The target is a DUF5666 domain-containing protein from Mesorhizobium.

Target sequence: MAKGIKVGDEVAITATVRRRVTEDRVSVSIPSYGFPHSIVDRTSTVKKGQHVELTGDVTQINGDLVTVNLGVPVTVNMDTLKLVTSYVPPKRKAPLVGLKKTGRASVT

Starting minibinder: NEVYEYLQDYIMVDVQAEKSVEKRITKLKGYIALIKRLAAAEKNPAYKRERIRFAFFLIRNLIHAKIKLAKIRAAQ

Predicted structure:
Amino acid sequence: MAKGIKVGDEVAITATVRRRVTEDRVSVSIPSYGFPHSIVDRTSTVKKGQHVELTGDVTQINGDLVTVNLGVPVTVNMDTLKLVTSYVPPKRKAPLVGLKKTGRASVT
Amino acid sequence: NEVYEYLQDYIMVDVQAEKSVEKRITKLKGYIALIKRLAAAEKNPAYKRERIRFAFFLIRNLIHAKIKLAKIRAAQ
């Protein structure tokens, strides 16, 4: 079963709360990403070790490494990602060769 | 090493919450200098490598912020 993730797709990654740093912000660990990341959380109920789902658009793919826009660019392994919305290109450029893959709207 | 992880988290919150590109650049410069000093003083090689790695990450953030500021000023 192949991961069909491509540039433009909306994807999700599960991060883990590290700690609350300020009244409004918590630090999270993003799998396969070796740097701190903060998110806004005003609920006061989020605790260390809690899982949170972050979503963003794929901006670049290089082999198994996928860059996702989470407010800042974050590069993670493809196997940490879950497809949320498949991008269907509006036909802005044609491939040089005559092979085209149809975009798929997820309808099931 | 728990104190250092708190510092990393604080730095990223402080930088990521800062809406002013000029102020963000100022903050990043100060934090880079701080992390470089901590790396220089660190005796444990694995911790030293991590501090150096974080300093380079902050430098990359600084470069991106400087580029954004230049684009803002060019757009008037």

All structures and effects described here are computed predictions, and none has been tested experimentally.

The p.Gln16Glu + p.Ala17Thr + p.Ala39Leu + p.Arg60Thr mutations are predicted to severely compromise affinity relative to the starting design, our baseline. In that design, binder Gln16 on helix 1 hydrogen-bonds to target Ser38, including its backbone, and binder Ala17 rests against target Arg25. Binder Ala39 and Arg60 make no steady contact. The mutant cannot be placed reliably on the target, perhaps because glutamate lacks glutamine's hydrogen-bond donor.

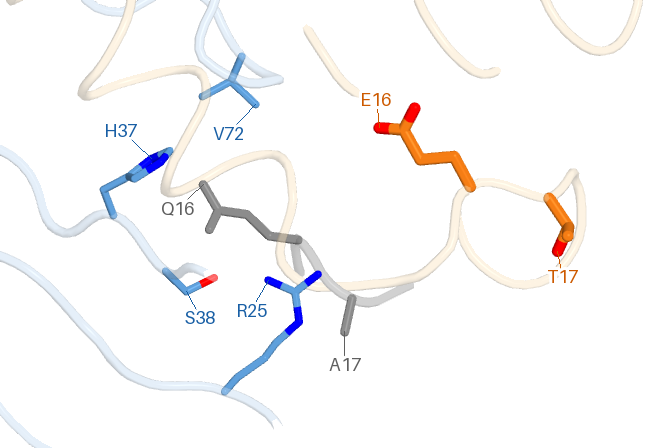
Mutations p.Gln16Glu + p.Ala17Thr overlaid on the baseline pose, with old side chains gray, new ones orange, and target Arg25, His37, Ser38 and Val72 blue. Throughout, dashed lines are the polar contacts of just the one model drawn; a bond that most other predictions lack is treated as absent in the text.

The p.Val13Ala mutant, compared with the baseline, is predicted to bind far better. On helix 1, valine touches target Val21, Arg25 and Ser38, whereas alanine keeps only Val21. Meanwhile, binder Tyr10 gains packing against target Thr22, and binder Gln16 against target Ser38. The smaller side chain probably lets the helix settle against the target's strands. This mutant becomes the baseline.

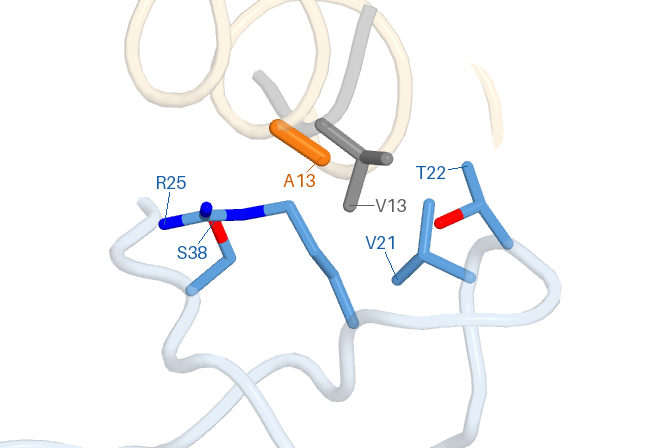
Mutation p.Val13Ala beside target Val21, Thr22, Arg25 and Ser38.

With p.Asp9Ile + p.His64Ser, the modelled association deteriorates sharply. Binder Asp9 forms salt bridges with target Arg18 and Arg19 and a hydrogen bond with target Ser27, while binder His64 on helix 3 lies against target Pro73. No dependable binding mode emerges for the mutant. Isoleucine cannot replace those polar interactions, though losing the histidine may also matter.

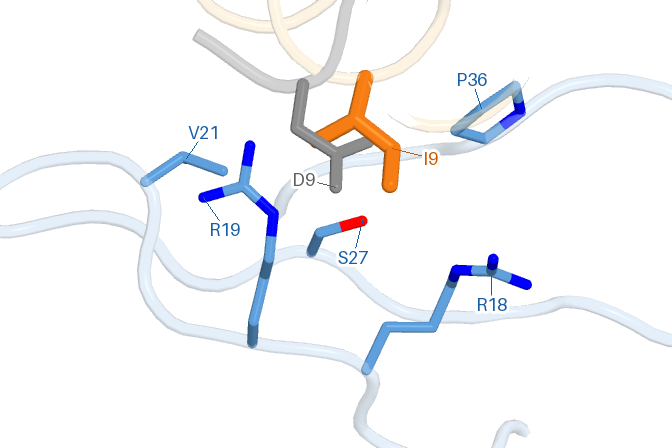
Mutation p.Asp9Ile near target Arg18, Arg19 and Ser27.

Making p.Asp9Tyr + p.Phe54Leu yields a binder expected to grip the target far less firmly than the baseline. Tyrosine removes the negative charge facing the target's arginines, and leucine replaces the helix 3 ring that meets target Pro36. The mutant's placement is uncertain, and suspicion again falls on losing binder Asp9, although that change is not isolated.

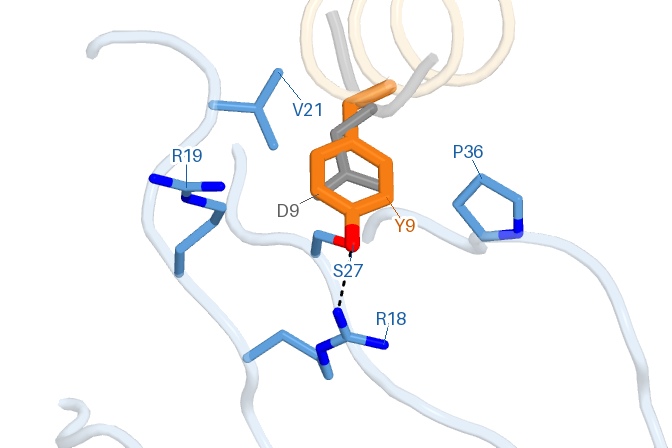
Mutation p.Asp9Tyr with target Arg18, Arg19, Val21 and Ser27.

If p.Ala13Tyr is made, binding is predicted to be far poorer. The tyrosine reaches beyond target Val21 to Thr22 and Arg25, but binder Tyr10 loses target Thr22 and binder Gln16 loses a hydrogen bond to target Ser38. As with valine, bulk here seems to add local contacts at the neighbours' expense.

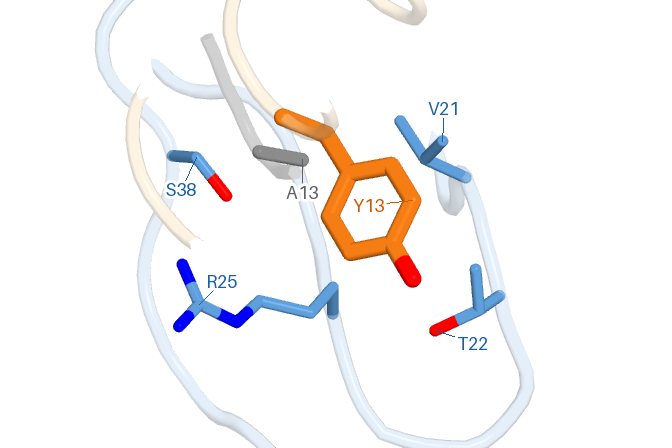
Mutation p.Ala13Tyr among target Val21, Thr22, Arg25 and Ser38.

The p.Gln8Ala + p.Met12Tyr mutations boost predicted affinity. On helix 1, position 8 only grazes target Pro36 before and after, and Tyr12 sits against that proline as methionine does. Binder Arg53 gains packing with target Gly34, while binder Asp9 loses it with target Val21. Aromatic rings often stack well on proline, but these small shifts do not establish which mutation helps. Both enter the baseline.

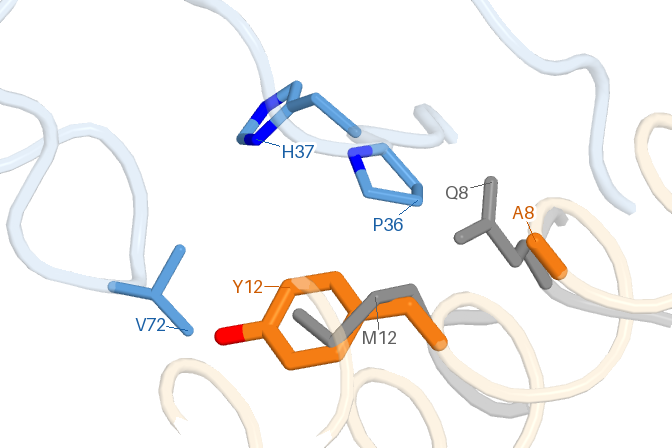
Mutations p.Gln8Ala + p.Met12Tyr beside target Pro36, His37 and Val72.

The p.Arg53Glu mutant is judged about equivalent to the baseline in computed binding. On helix 3, arginine hydrogen-bonds to the backbone of target Gly34 and leans on both Gly34 and Phe35; glutamate merely brushes Phe35. The arginine's contacts with this loop therefore appear dispensable. The baseline stays unchanged.

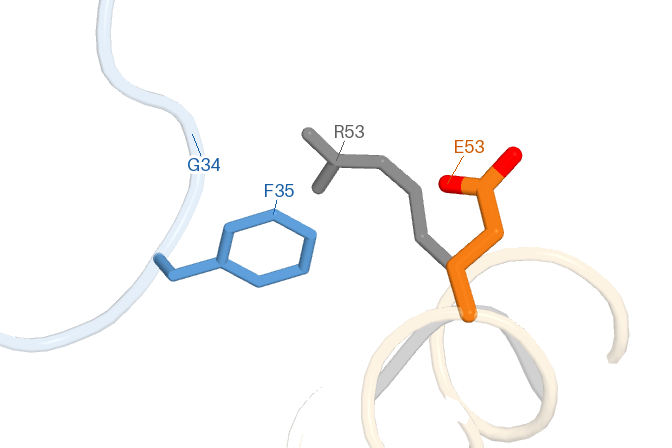
Mutation p.Arg53Glu next to target Gly34 and Phe35.

With p.Asp9Tyr + p.Tyr10Ile + p.Ala13Leu + p.Gln16Arg, predicted association falls steeply. In the baseline, these helix 1 residues supply the salt bridges, the packing against target Thr22 and Val21, and hydrogen bonds to target His37 and Ser38. The mutant has no convincing docked arrangement. Lost negative charge, crowding at position 13 and disrupted hydrogen bonds could all contribute.

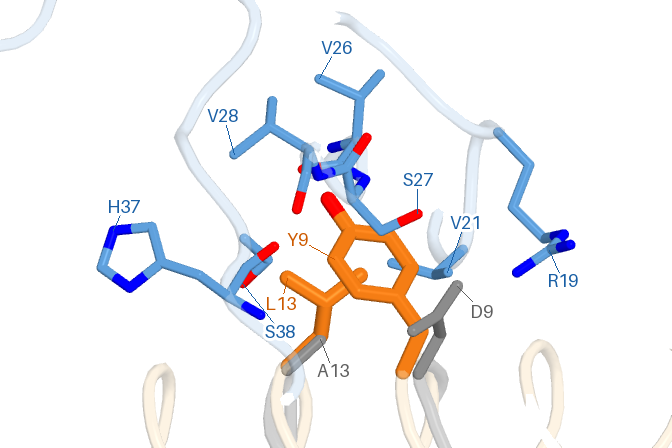
Mutations p.Asp9Tyr + p.Ala13Leu overlaid on the baseline pose near target Arg19, Val21, Ser27 and Ser38.

Introducing p.Arg53Glu + p.Phe57Asn yields a binder predicted to hold the target less firmly than the baseline. Both new helix 3 residues touch target Phe35, and binder Asn57 adds a hydrogen bond to target Tyr33. Binder Gln16 gains target Val72, and binder Arg24 bonds to the backbone of target Gly71. However, the contacts with target Gly34 disappear, as does binder Asp9's packing against target Ser27. Losing the aromatic partner of target Phe35 may outweigh the gains in this setting.

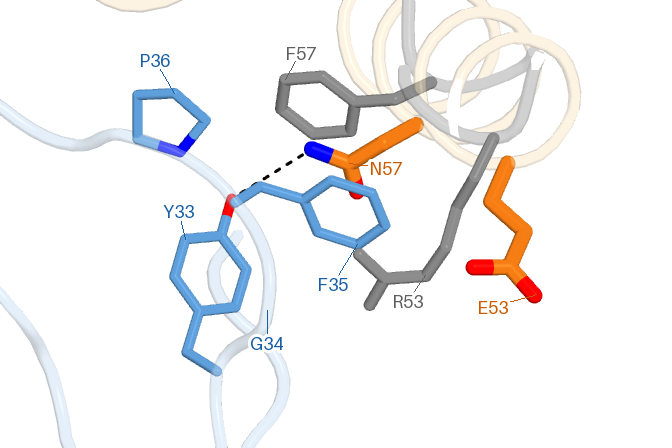
Mutations p.Arg53Glu + p.Phe57Asn along target Tyr33, Gly34, Phe35 and Pro36.

If p.Tyr6Glu + p.Ala17Asp is made, binding is expected to be much poorer. Binder Tyr6 and Ala17 lie against target Arg19 and Arg25, respectively. Acidic replacements look complementary, yet no trustworthy complex results, so contacts cannot explain the decline. One possibility is that aspartate, a poor helix former, unsettles helix 1.

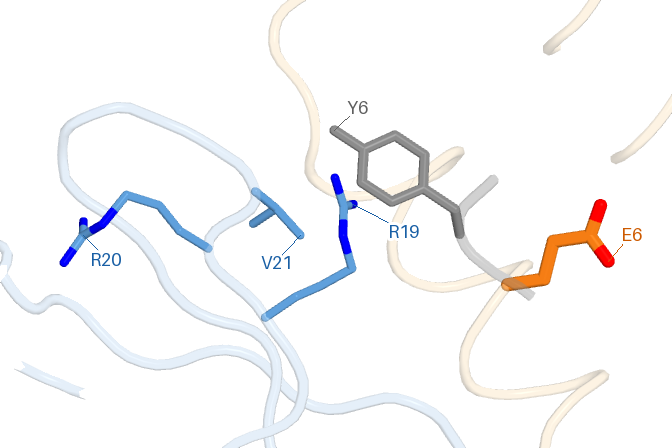
Mutation p.Tyr6Glu beside target Arg19, Arg20 and Val21.

The p.Ala13Leu + p.Gln16Tyr + p.Phe57Ile + p.Arg60Ile mutations greatly compromise computed affinity. They enlarge the small residue facing target Val21, remove the amide bonded to target His37 and Ser38, and replace the ring against target Phe35; binder Arg60 has no stable partner to lose. The mutant's position is unresolved, but crowding along helix 1 is a plausible cause.

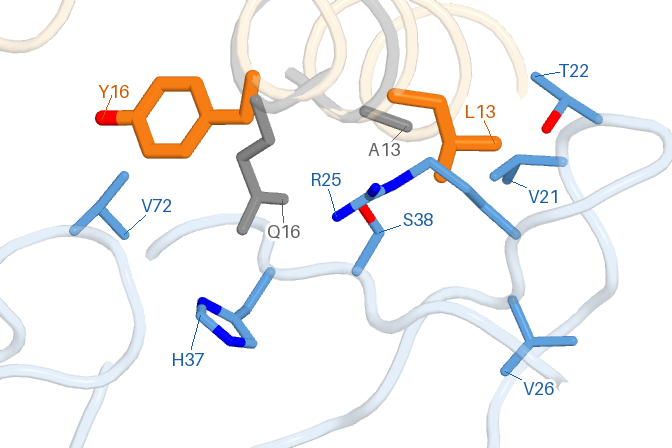
Mutations p.Ala13Leu + p.Gln16Tyr overlaid on the baseline pose near target Val21, Arg25, His37 and Ser38.

The p.Tyr12Phe + p.Gln16Met mutant, set against the baseline, is predicted to bind worse. Binder Phe12 keeps target Pro36 and adds Val72, while binder Met16 touches target His37 and Val72. Binder Asp9 and His64 also gain packing, with target Val21 and Pro73 respectively. Yet the glutamine's hydrogen bonds are gone, suggesting that extra nonpolar contact does not repay their loss.

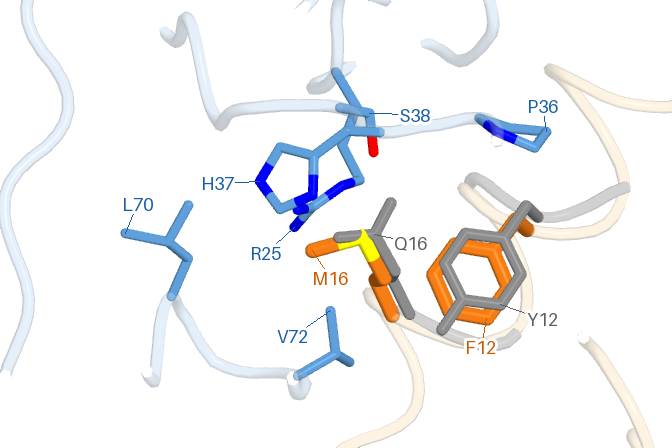
Mutations p.Tyr12Phe + p.Gln16Met with target Pro36, His37, Ser38 and Val72.

With p.Gln16Asn + p.Phe57Tyr, the modelled association weakens greatly. Both changes are conservative, but the mutant finds no well-defined place on the target. Asparagine retains the amide on a side chain one carbon shorter, and may fall short of target His37 and Ser38. The added hydroxyl on the ring facing target Phe35 could also interfere.

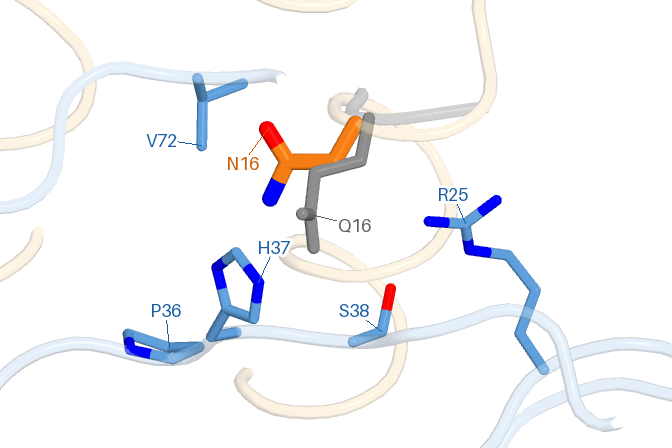
Mutation p.Gln16Asn overlaid on the baseline pose beside target His37, Ser38 and Val72.

Combining p.Glu5Asp + p.Ala8Gln + p.Asp9Phe + p.Tyr12Phe yields a binder with a far weaker predicted grip than the baseline. Binder Glu5 and Ala8 only skim target Arg19 and Pro36, and position 12 stays aromatic. With no reliable complex to inspect, the likeliest explanation is that phenylalanine cannot make binder Asp9's salt bridges.

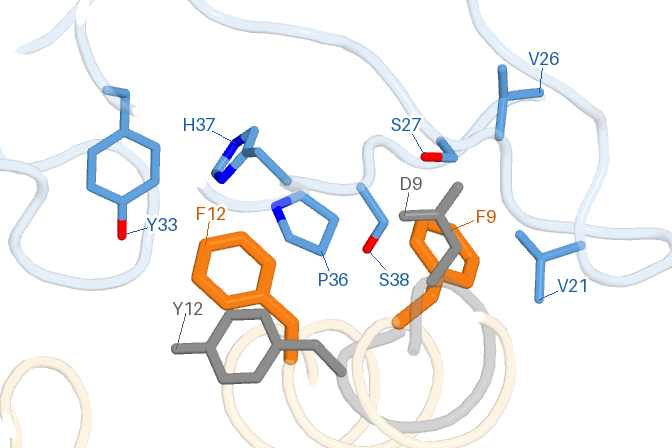
Mutations p.Asp9Phe + p.Tyr12Phe near target Val21, Ser27, Pro36 and His37.

If p.Tyr10Glu + p.Gln16Phe is made, predicted binding is far poorer. The binder gives up both the ring against target Thr22 and the amide bonded to target His37 and Ser38, and its docking becomes uncertain. Phenylalanine's inability to replace those bonds fits the other results at position 16, though the glutamate may share responsibility.

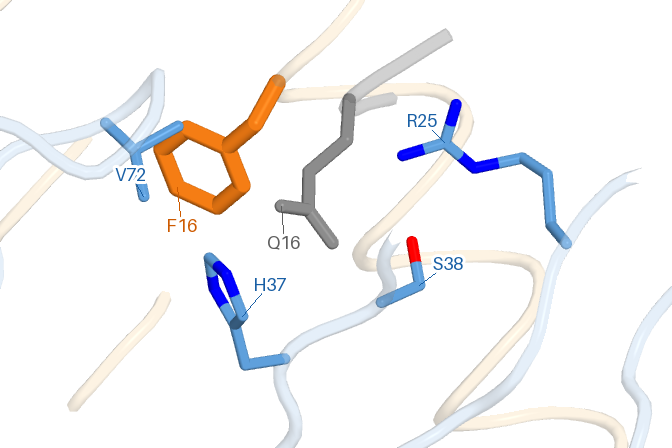
Mutation p.Gln16Phe among target Arg25, His37, Ser38 and Val72.

The p.Tyr6Glu + p.Tyr12Met + p.Arg53Glu + p.Phe57Asn mutations boost predicted affinity and are carried forward. Binder Glu6 has only slight contact with target Arg19, where tyrosine packs, but may offer favorable charge. Binder Met12 spans target Pro36 and Val72. As in the earlier double mutant, binder Glu53 and Asn57 meet target Phe35, and contacts appear with target Tyr33, Gly71 and Val72, while binder Asp9 now loses target Ser27 altogether. Since the helix 3 pair alone is unfavorable, the gain seems to require the change at position 6, position 12 or both.

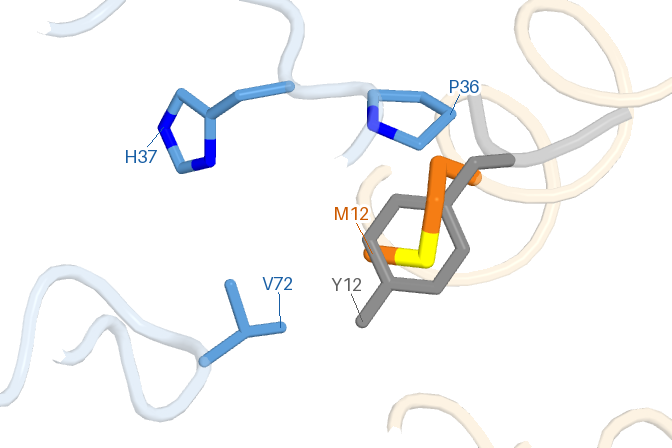
Mutation p.Tyr12Met beside target Pro36, His37 and Val72.

This mutant is the best overall and is predicted to bind far better than the start. With Met12 restored, its net changes are p.Tyr6Glu + p.Gln8Ala + p.Val13Ala + p.Arg53Glu + p.Phe57Asn.

Final sequence: NEVYEELADYIMADVQAEKSVEKRITKLKGYIALIKRLAAAEKNPAYKRERIEFAFNLIRNLIHAKIKLAKIRAAQ

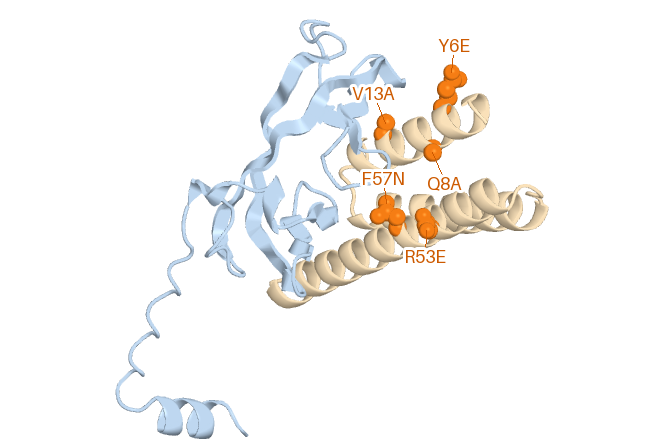
The final complex, with the target pale blue, the binder pale orange and side chains that differ from the start as orange spheres.

The predictions favor a binder whose helix 1 presents an acidic Asp9 to target Arg18 and Arg19, a small Ala13 to target Val21, and the long amide of Gln16 to target His37 and Ser38. The preference for alanine rests on single mutations; the other two are inferred from combinations. Supporting packing comes from binder Tyr10 against target Thr22, and from binder Phe54 and a methionine or tyrosine at position 12 against target Pro36.

Facing target Phe35, binder position 53 tolerates either charge, and position 57 accepts phenylalanine or, with suitable accompanying changes, an asparagine bonded to target Tyr33. The predictions disfavor removing the charge at binder position 9, adding bulk at 13 or replacing the glutamine at 16, even when the new side chain brings additional packing.